A minibinder against a thioredoxin family protein from Calditrichota

The surface our binder covers belongs to a thioredoxin family protein from Calditrichota bacterium. It is a largely helical patch, where lysines and acidic side chains surround a leucine and a valine.

Here is the target: MKNTLIIFLLFSTAVFAGETWVSSFDDAKLIAAKNDKKILLYFSGSDWCRPCILLKKKVFEKELFKKFADDNLVLALFDFPARDKNKPEPAQIAHNEKMAEIYNPEGNFPQVVLVTAEGKKISEFAGYGNETAVKYIAKLKEALAVK

And here is the starting minibinder, 89 residues long: SLLAAKLIKAEYLHFAAVVKRKTTIANELLEDLFEEYENEYERRGGPGGGAGELRRKYERQRREIIIKARASILAETILFILKVILILQ

Every structure and outcome here is computed rather than measured, so what we call binding is a judgment of a predicted interface.

The binder presents its first helix to the target. Its Arg21 forms salt bridges with target Glu63 and Asp70, while its Ile25 and Leu29 rest against target Leu64. Binder Glu28 hydrogen bonds to the backbone of target Glu63 and Leu64, and binder Asp32 to that of target Ala133 and Val134. Further along, binder Glu35 and Glu36 pair with target Lys58 and Lys135, respectively. Each variant is made from the best design so far, the incumbent, and compared with it.

For p.Arg56Glu, the predicted outcome is a gain of affinity. Binder position 56, in the second helix, has no lasting contact with the target as either arginine or glutamate, though the pose shifts. A more negative binder may suit this lysine-rich patch, but the contacts offer no explanation. This variant becomes the incumbent.

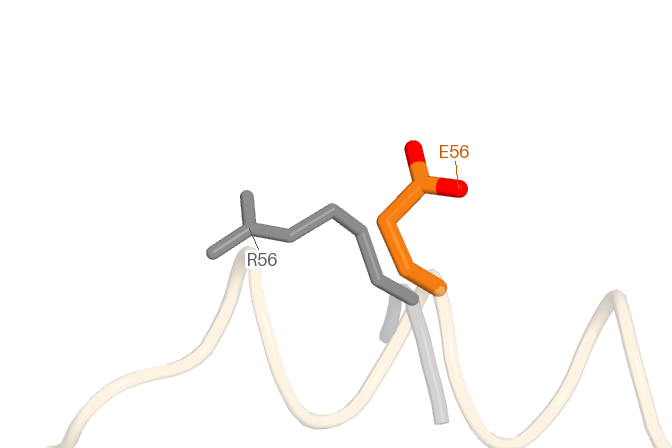
In p.Arg56Glu no target residue is near enough to draw; close-ups show the old side chain in gray, the new in orange and target residues in blue. Only one of the repeated predictions is pictured each time, with dashes for its possible hydrogen bonds; some don't hold up in repeat predictions, and the text doesn't count them.

Put simply, p.Asp32Leu is predicted to make the binder stick far less tightly. The aspartate lies against target Thr132 and Val134 and bonds to the backbone of Ala133 and Val134. With leucine, no reliable pose emerges. Its side chain is bulkier and cannot accept hydrogen bonds, which probably suits that stretch of backbone poorly. We keep Asp32.

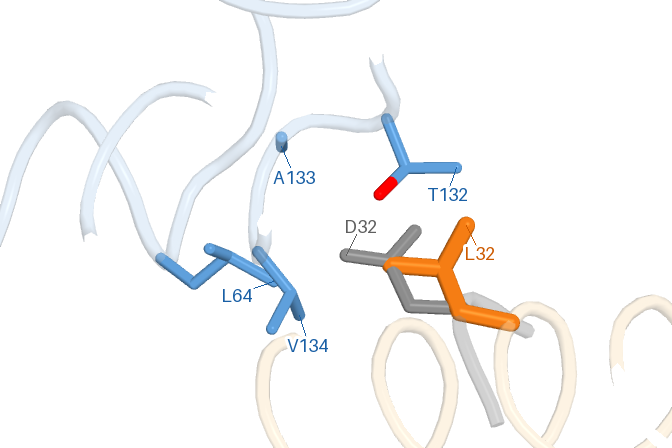
Here is p.Asp32Leu with target Leu64, Thr132, Ala133 and Val134.

Let's talk about p.Lys83Arg. It leaves predicted binding about the same. The lysine, in the second helix, has no persistent target contact, whereas arginine reaches target Phe11. The pose shifts, and binder Glu36 recovers a salt bridge to target Lys135 that the incumbent lacks. These additions bring no clear benefit, so the incumbent stays.

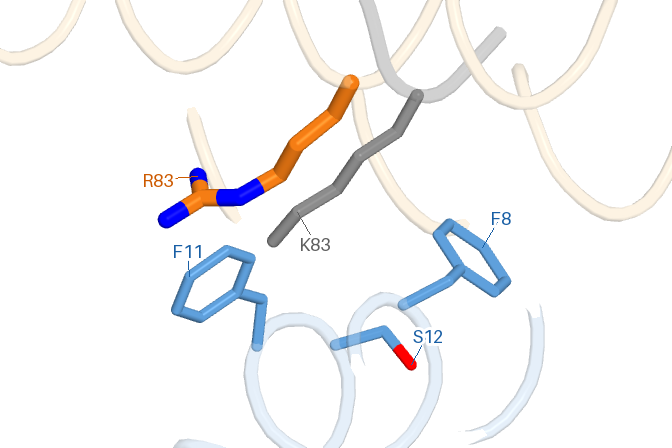
This is p.Lys83Arg beside target Phe8, Phe11 and Ser12.

The p.Glu36Asp variant's predicted affinity increases. In the incumbent, the glutamate hydrogen bonds to target Thr132 and leans on Thr132 and Lys135. Aspartate keeps all that and adds a salt bridge to Lys135 as the pose shifts. The shorter side chain may hold its charge in a better place, although the previous variant shows that this bridge alone guarantees nothing. We carry Asp36 forward.

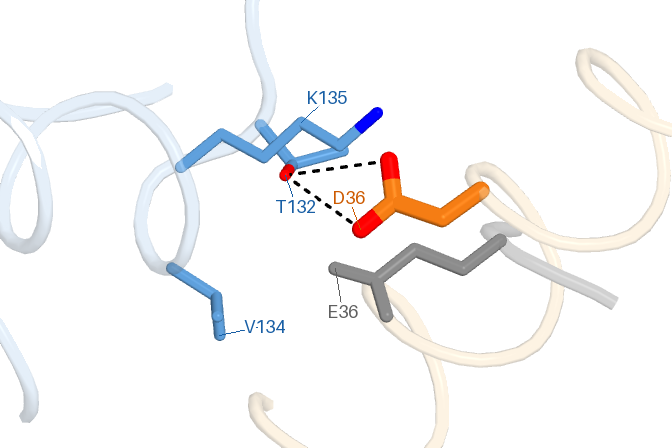
We see p.Glu36Asp with target Thr132, Val134 and Lys135.

Now the binder is changed by p.Leu79Ile. What follows for modelled binding is essentially no net effect. Neither residue maintains contact with the target from this second-helix position, and trading one hydrophobic isomer for another is a modest change. The incumbent stands.

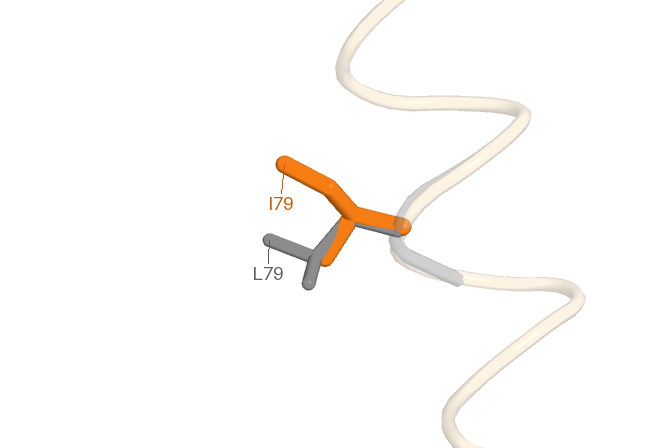
For p.Leu79Ile, the old binder is laid onto the new pose, with no target residue in range.

For p.Lys83Gln, the prediction is a large loss of affinity. Neither lysine nor glutamine touches the target consistently here. The mutation removes a positive charge, but the contacts do not account for a drop of this size. Lys83 stays.

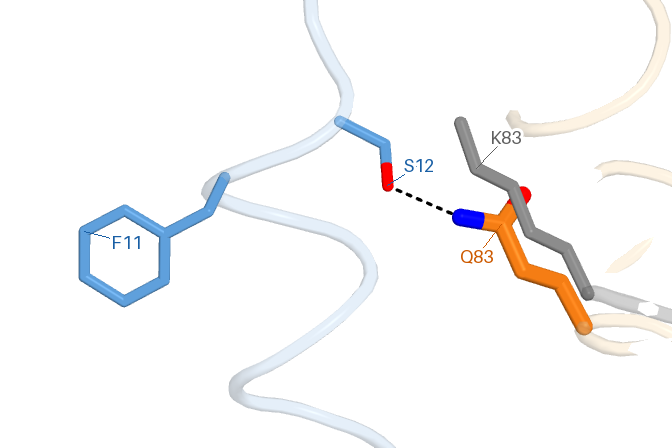
This view shows p.Lys83Gln near target Phe11 and Ser12.

Put simply, with p.Lys83Phe the binder is expected to stick much as before. The new ring settles against target Phe8, a contact lysine lacks. Phenylalanine is uncharged too, so lost charge alone cannot explain the glutamine result. The incumbent is unchanged.

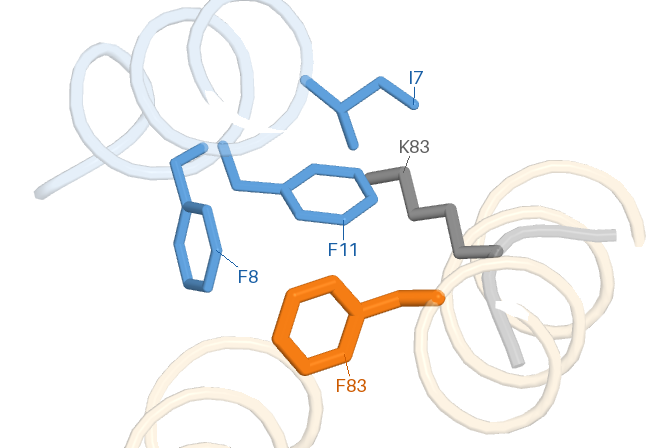
Here p.Lys83Phe appears with target Ile7, Phe8 and Phe11.

Let's talk about p.His14Asn + p.Arg21Tyr + p.Ile25Asn + p.Glu28His. Together they badly hurt predicted binding. In the incumbent, binder His14 touches target Ala14, Arg21 pairs with target Glu63 and Asp70, Ile25 nestles against target Glu63, Leu64 and Lys67, and Glu28 bonds to the target backbone. The variant has no dependable pose. Charge pairing, hydrophobic packing and hydrogen bonding are all put at risk together, so we cannot blame one mutation. None is kept.

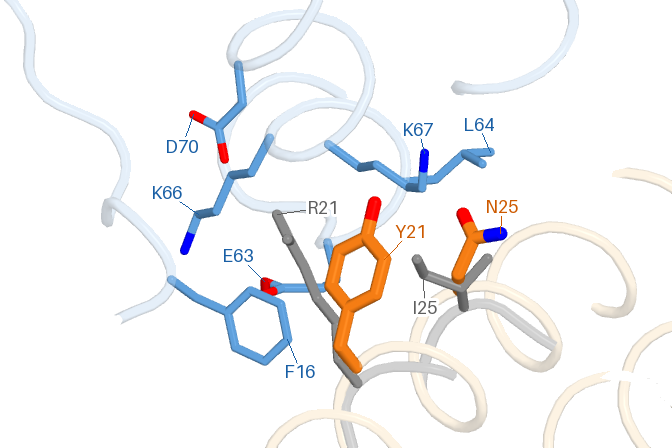
With the variant laid onto the earlier pose, p.Arg21Tyr + p.Ile25Asn are shown with target Phe16, Glu63, Leu64, Lys67 and Asp70.

The p.Glu11Tyr variant's computed affinity is roughly maintained. Early in the first helix, the glutamate rests on target Phe11, while tyrosine only grazes target Leu9 and Phe11. An aromatic ring might seem suited to such hydrophobic neighbors, but it apparently engages them too lightly to matter. We stay with the incumbent.

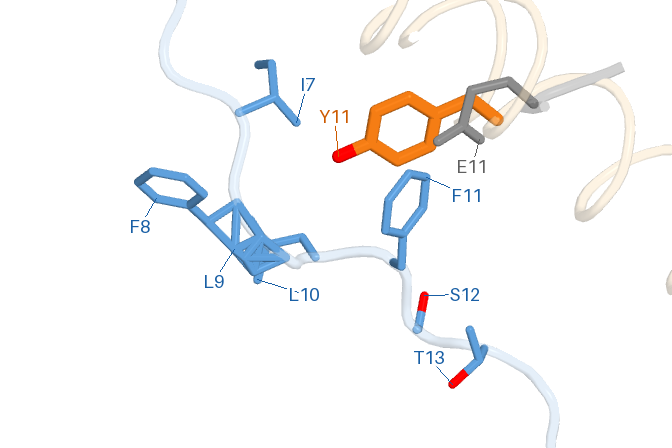
This is p.Glu11Tyr beside the target stretch from Ile7 to Thr13.

Next the binder is changed by p.Glu28Asp. What follows in the prediction is a severe impairment of binding. Glutamate lies along target Lys62 and Glu63 and bonds to the backbone of Glu63 and Leu64; with aspartate, the pose becomes uncertain. The charge is identical, so reach is the likely problem. The same shortening that was favored at position 36 may leave this carboxylate short of its partners. Glu28 remains.

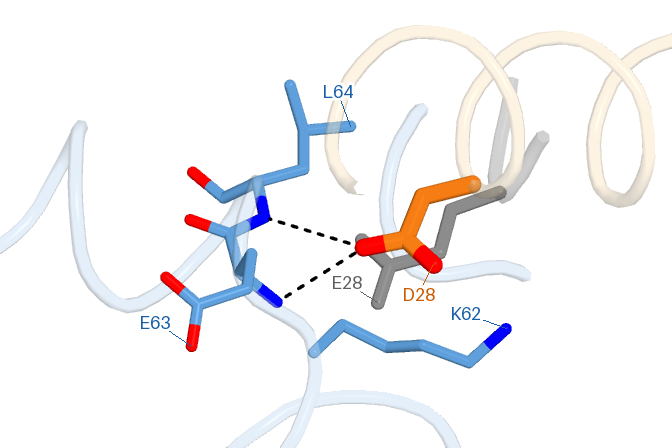
We see p.Glu28Asp with target Lys62, Glu63 and Leu64.

For p.Arg21Ser + p.Asp32Ala + p.Gly50Asp + p.Leu82Ile, the predicted outcome is a loss of affinity. Serine hydrogen bonds to target Glu63 but gives up arginine's salt bridges and its packing against target Phe16 and Lys67. Alanine still touches target Thr132 and Val134, without aspartate's backbone bonds. Binder positions 50 and 82 have no regular target contact before or after. The pose shifts, and binder Asp36 loses hold of Thr132. Lost polar contacts plausibly explain the decline, though we cannot apportion it. A pose does survive here, perhaps because alanine is easier to accommodate at 32 than leucine. The variant is dropped.

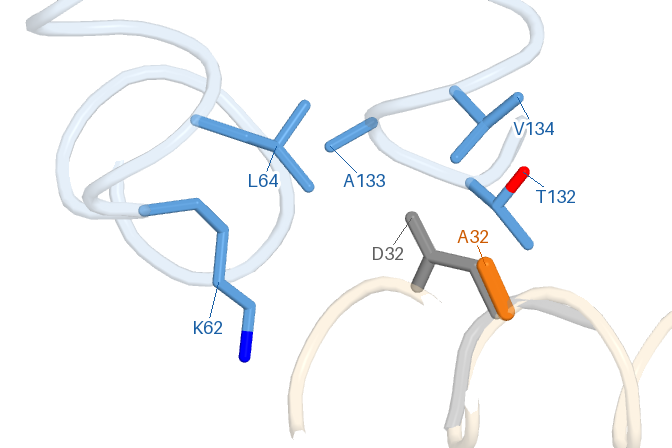
The p.Asp32Ala mutation is shown with target Lys62, Leu64, Thr132, Ala133 and Val134.

Put simply, p.Leu29Met + p.Phe34Lys + p.Leu79Ile is predicted to make the binder stick more tightly. Methionine, like leucine before it, sits against target Leu64, and its flexible chain may fit there better. Binder positions 34 and 79 form no lasting target contact either way. Since p.Leu79Ile alone made little difference, the gain probably involves the other mutations, which we cannot separate. All three pass into the new incumbent.

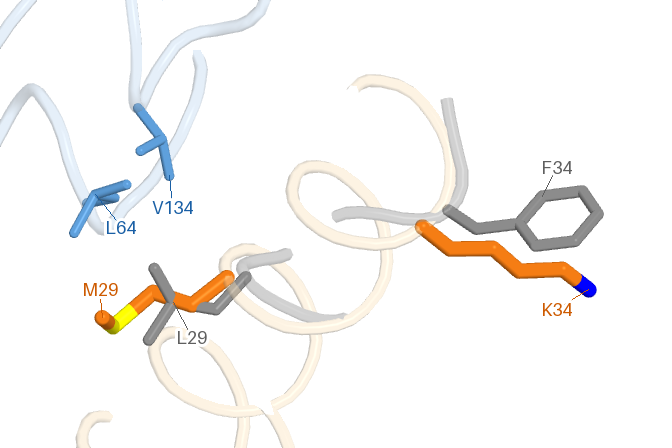
Here are p.Leu29Met + p.Phe34Lys with target Leu64 and Val134.

Let's talk about p.Arg21Tyr + p.Ile25Ala + p.Glu35His. This combination greatly hurts modelled binding, and no convincing pose remains. Tyrosine lacks the charge with which Arg21 pairs with target Glu63 and Asp70. Alanine offers target Leu64 much less surface than isoleucine does, and histidine is a poor substitute in Glu35's salt bridge to target Lys58. Any of these could contribute. The incumbent holds.

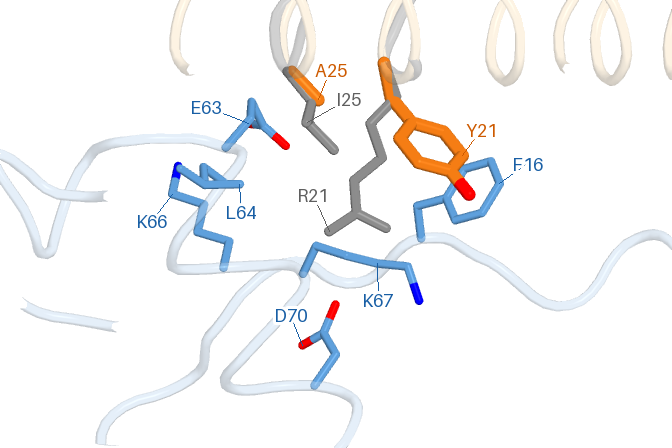
Laid onto the earlier pose, p.Arg21Tyr + p.Ile25Ala appear with target Phe16, Glu63, Leu64, Lys67 and Asp70.

The p.Leu7Tyr + p.Glu11Asp + p.Ile25Lys + p.Lys83Gly variant's predicted affinity decreases sharply. No trustworthy pose is found. Of these binder positions, only Ile25 consistently touches the target in the incumbent, and lysine there would bring a positive charge up to target Leu64 and Lys67. That makes it a natural suspect, but glycine can weaken a helix, and position 83 has already proved sensitive. We keep none of them.

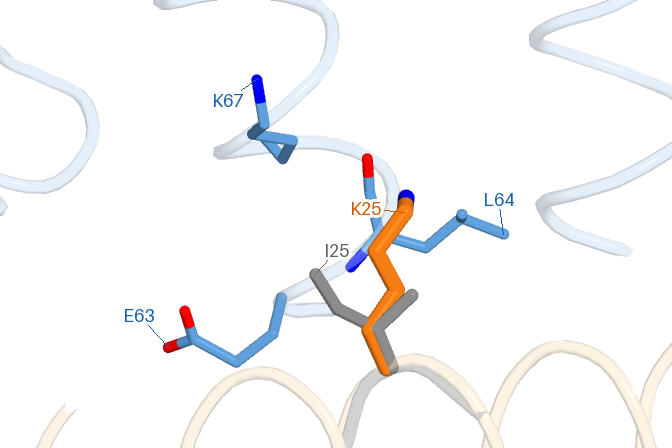
Laid onto the earlier pose, p.Ile25Lys is seen with target Glu63, Leu64 and Lys67.

Now the binder is changed by p.Ile25Pro + p.Glu28Asp + p.Leu86Ala. What follows is a major impairment of predicted binding, with no credible pose. Proline replaces the isoleucine that covers target Leu64 and may kink the binding helix. Binder Leu86 has no sustained target contact to lose. The shortened acid at 28 was very damaging on its own earlier, so it may suffice here. The incumbent is retained.

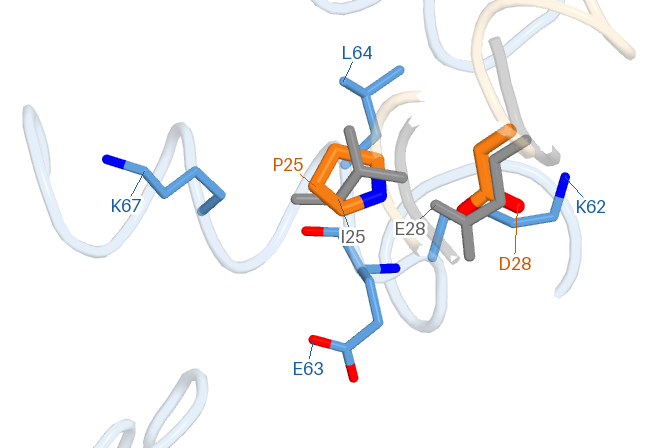
Laid onto the earlier pose, p.Ile25Pro + p.Glu28Asp are shown with target Lys62, Glu63, Leu64 and Lys67.

For p.Arg63Glu, the predicted outcome is a loss of affinity. This is the binder's own position 63, in the second helix, and neither side chain keeps contact with the target. The pose shifts, but the contacts leave the loss unexplained. The same exchange was favorable at position 56, so extra negative charge is no general recipe. Binder Arg63 stays.

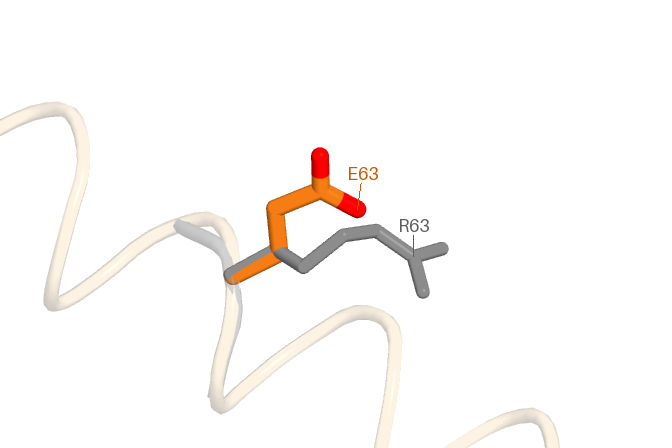
For p.Arg63Glu, the old binder is laid onto the new pose, with no target residue near enough to draw.

Put simply, p.Glu11Gln + p.Tyr41Arg + p.Lys57Glu + p.Lys83Phe is expected to make the binder stick more tightly. None of these positions holds a contact with the target before or after, including Phe83, which reached target Phe8 in an earlier variant without benefit. The effect may be indirect, through the binder's fold or charge distribution, and we cannot credit any single mutation. All four go forward in the new incumbent.

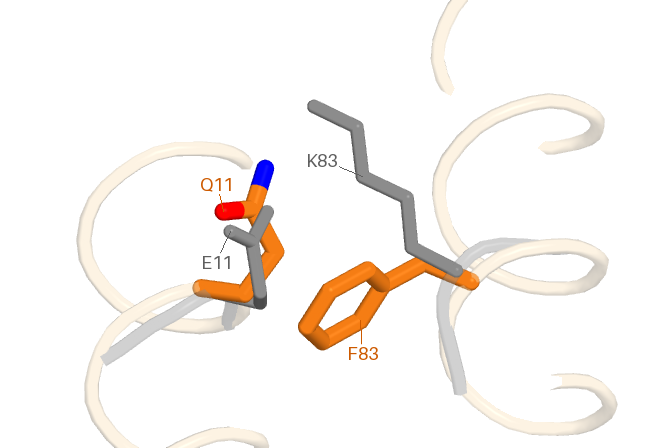
For p.Glu11Gln + p.Lys83Phe, the old binder is laid onto the new pose, with no target residue in range.

Let's talk about p.Glu28His. It hurts predicted binding severely. Glutamate's bonds to the backbone of target Glu63 and Leu64 give way to a complex with no settled pose. Histidine lacks the carboxylate and aspartate lacks the length, so this position appears to need both. The incumbent keeps its place.

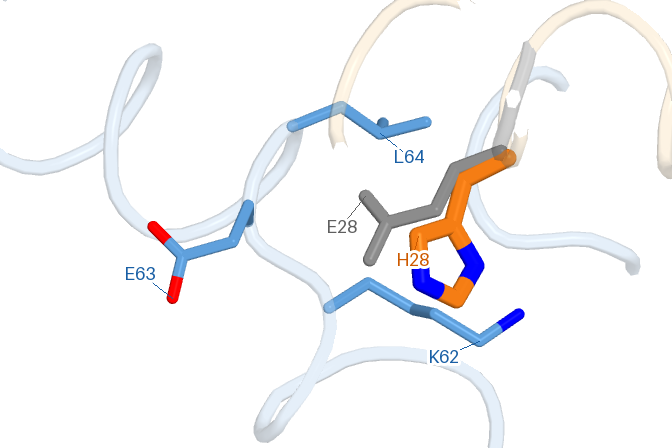
Laid onto the earlier pose, p.Glu28His appears with target Lys62, Glu63 and Leu64.

The best design overall carries p.Glu11Gln + p.Leu29Met + p.Phe34Lys + p.Glu36Asp + p.Tyr41Arg + p.Arg56Glu + p.Lys57Glu + p.Leu79Ile + p.Lys83Phe. It is predicted to bind far better than the starting design, with a confidently modelled interface.

Here is its sequence: SLLAAKLIKAQYLHFAAVVKRKTTIANEMLEDLKEDYENERERRGGPGGGAGELREEYERQRREIIIKARASILAETIIFILFVILILQ

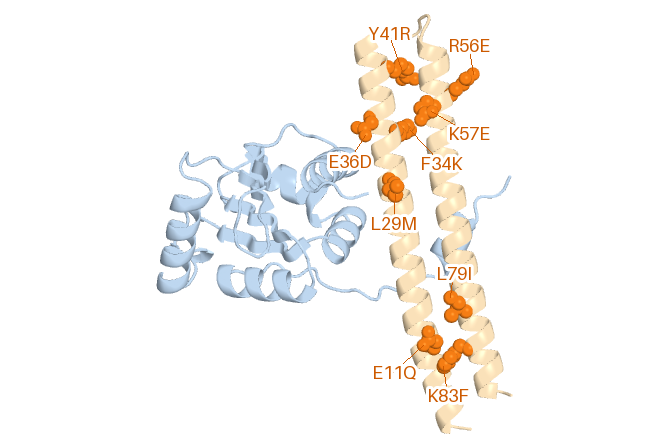
The whole final complex shows the target in pale blue, the binder in pale orange and side chains that differ from the start as orange spheres.

So what does this target want? The predictions favor one helix presenting binder positions 21, 24, 25, 28, 32, 35 and 36. The clearest preferences are for acids that meet the target backbone: glutamate at 28 for Glu63 and Leu64, and aspartate at 32 for Ala133 and Val134. In the final model, Asp32 also pairs with target Lys62. Aspartate is favored at 36, where it bonds to target Thr132 and touches Lys135, though its salt bridge does not persist.

The predictions also favor keeping arginine at 21 for target Glu63 and Asp70, a hydrophobic isoleucine at 25 for target Leu64, and glutamate at 35 for target Lys58, although these were only changed alongside other positions. Binder Thr24, against target Glu63, is untested, and either leucine or methionine is tolerated at 29.

The predictions argue against shortening or neutralizing the acid at 28, putting a bulky hydrophobic residue at 32, or stripping several interface contacts at once. New contacts with target Phe8 or Phe11 bring no clear reward. Mutations away from the interface move predicted binding in both directions, so each needs checking in its own context.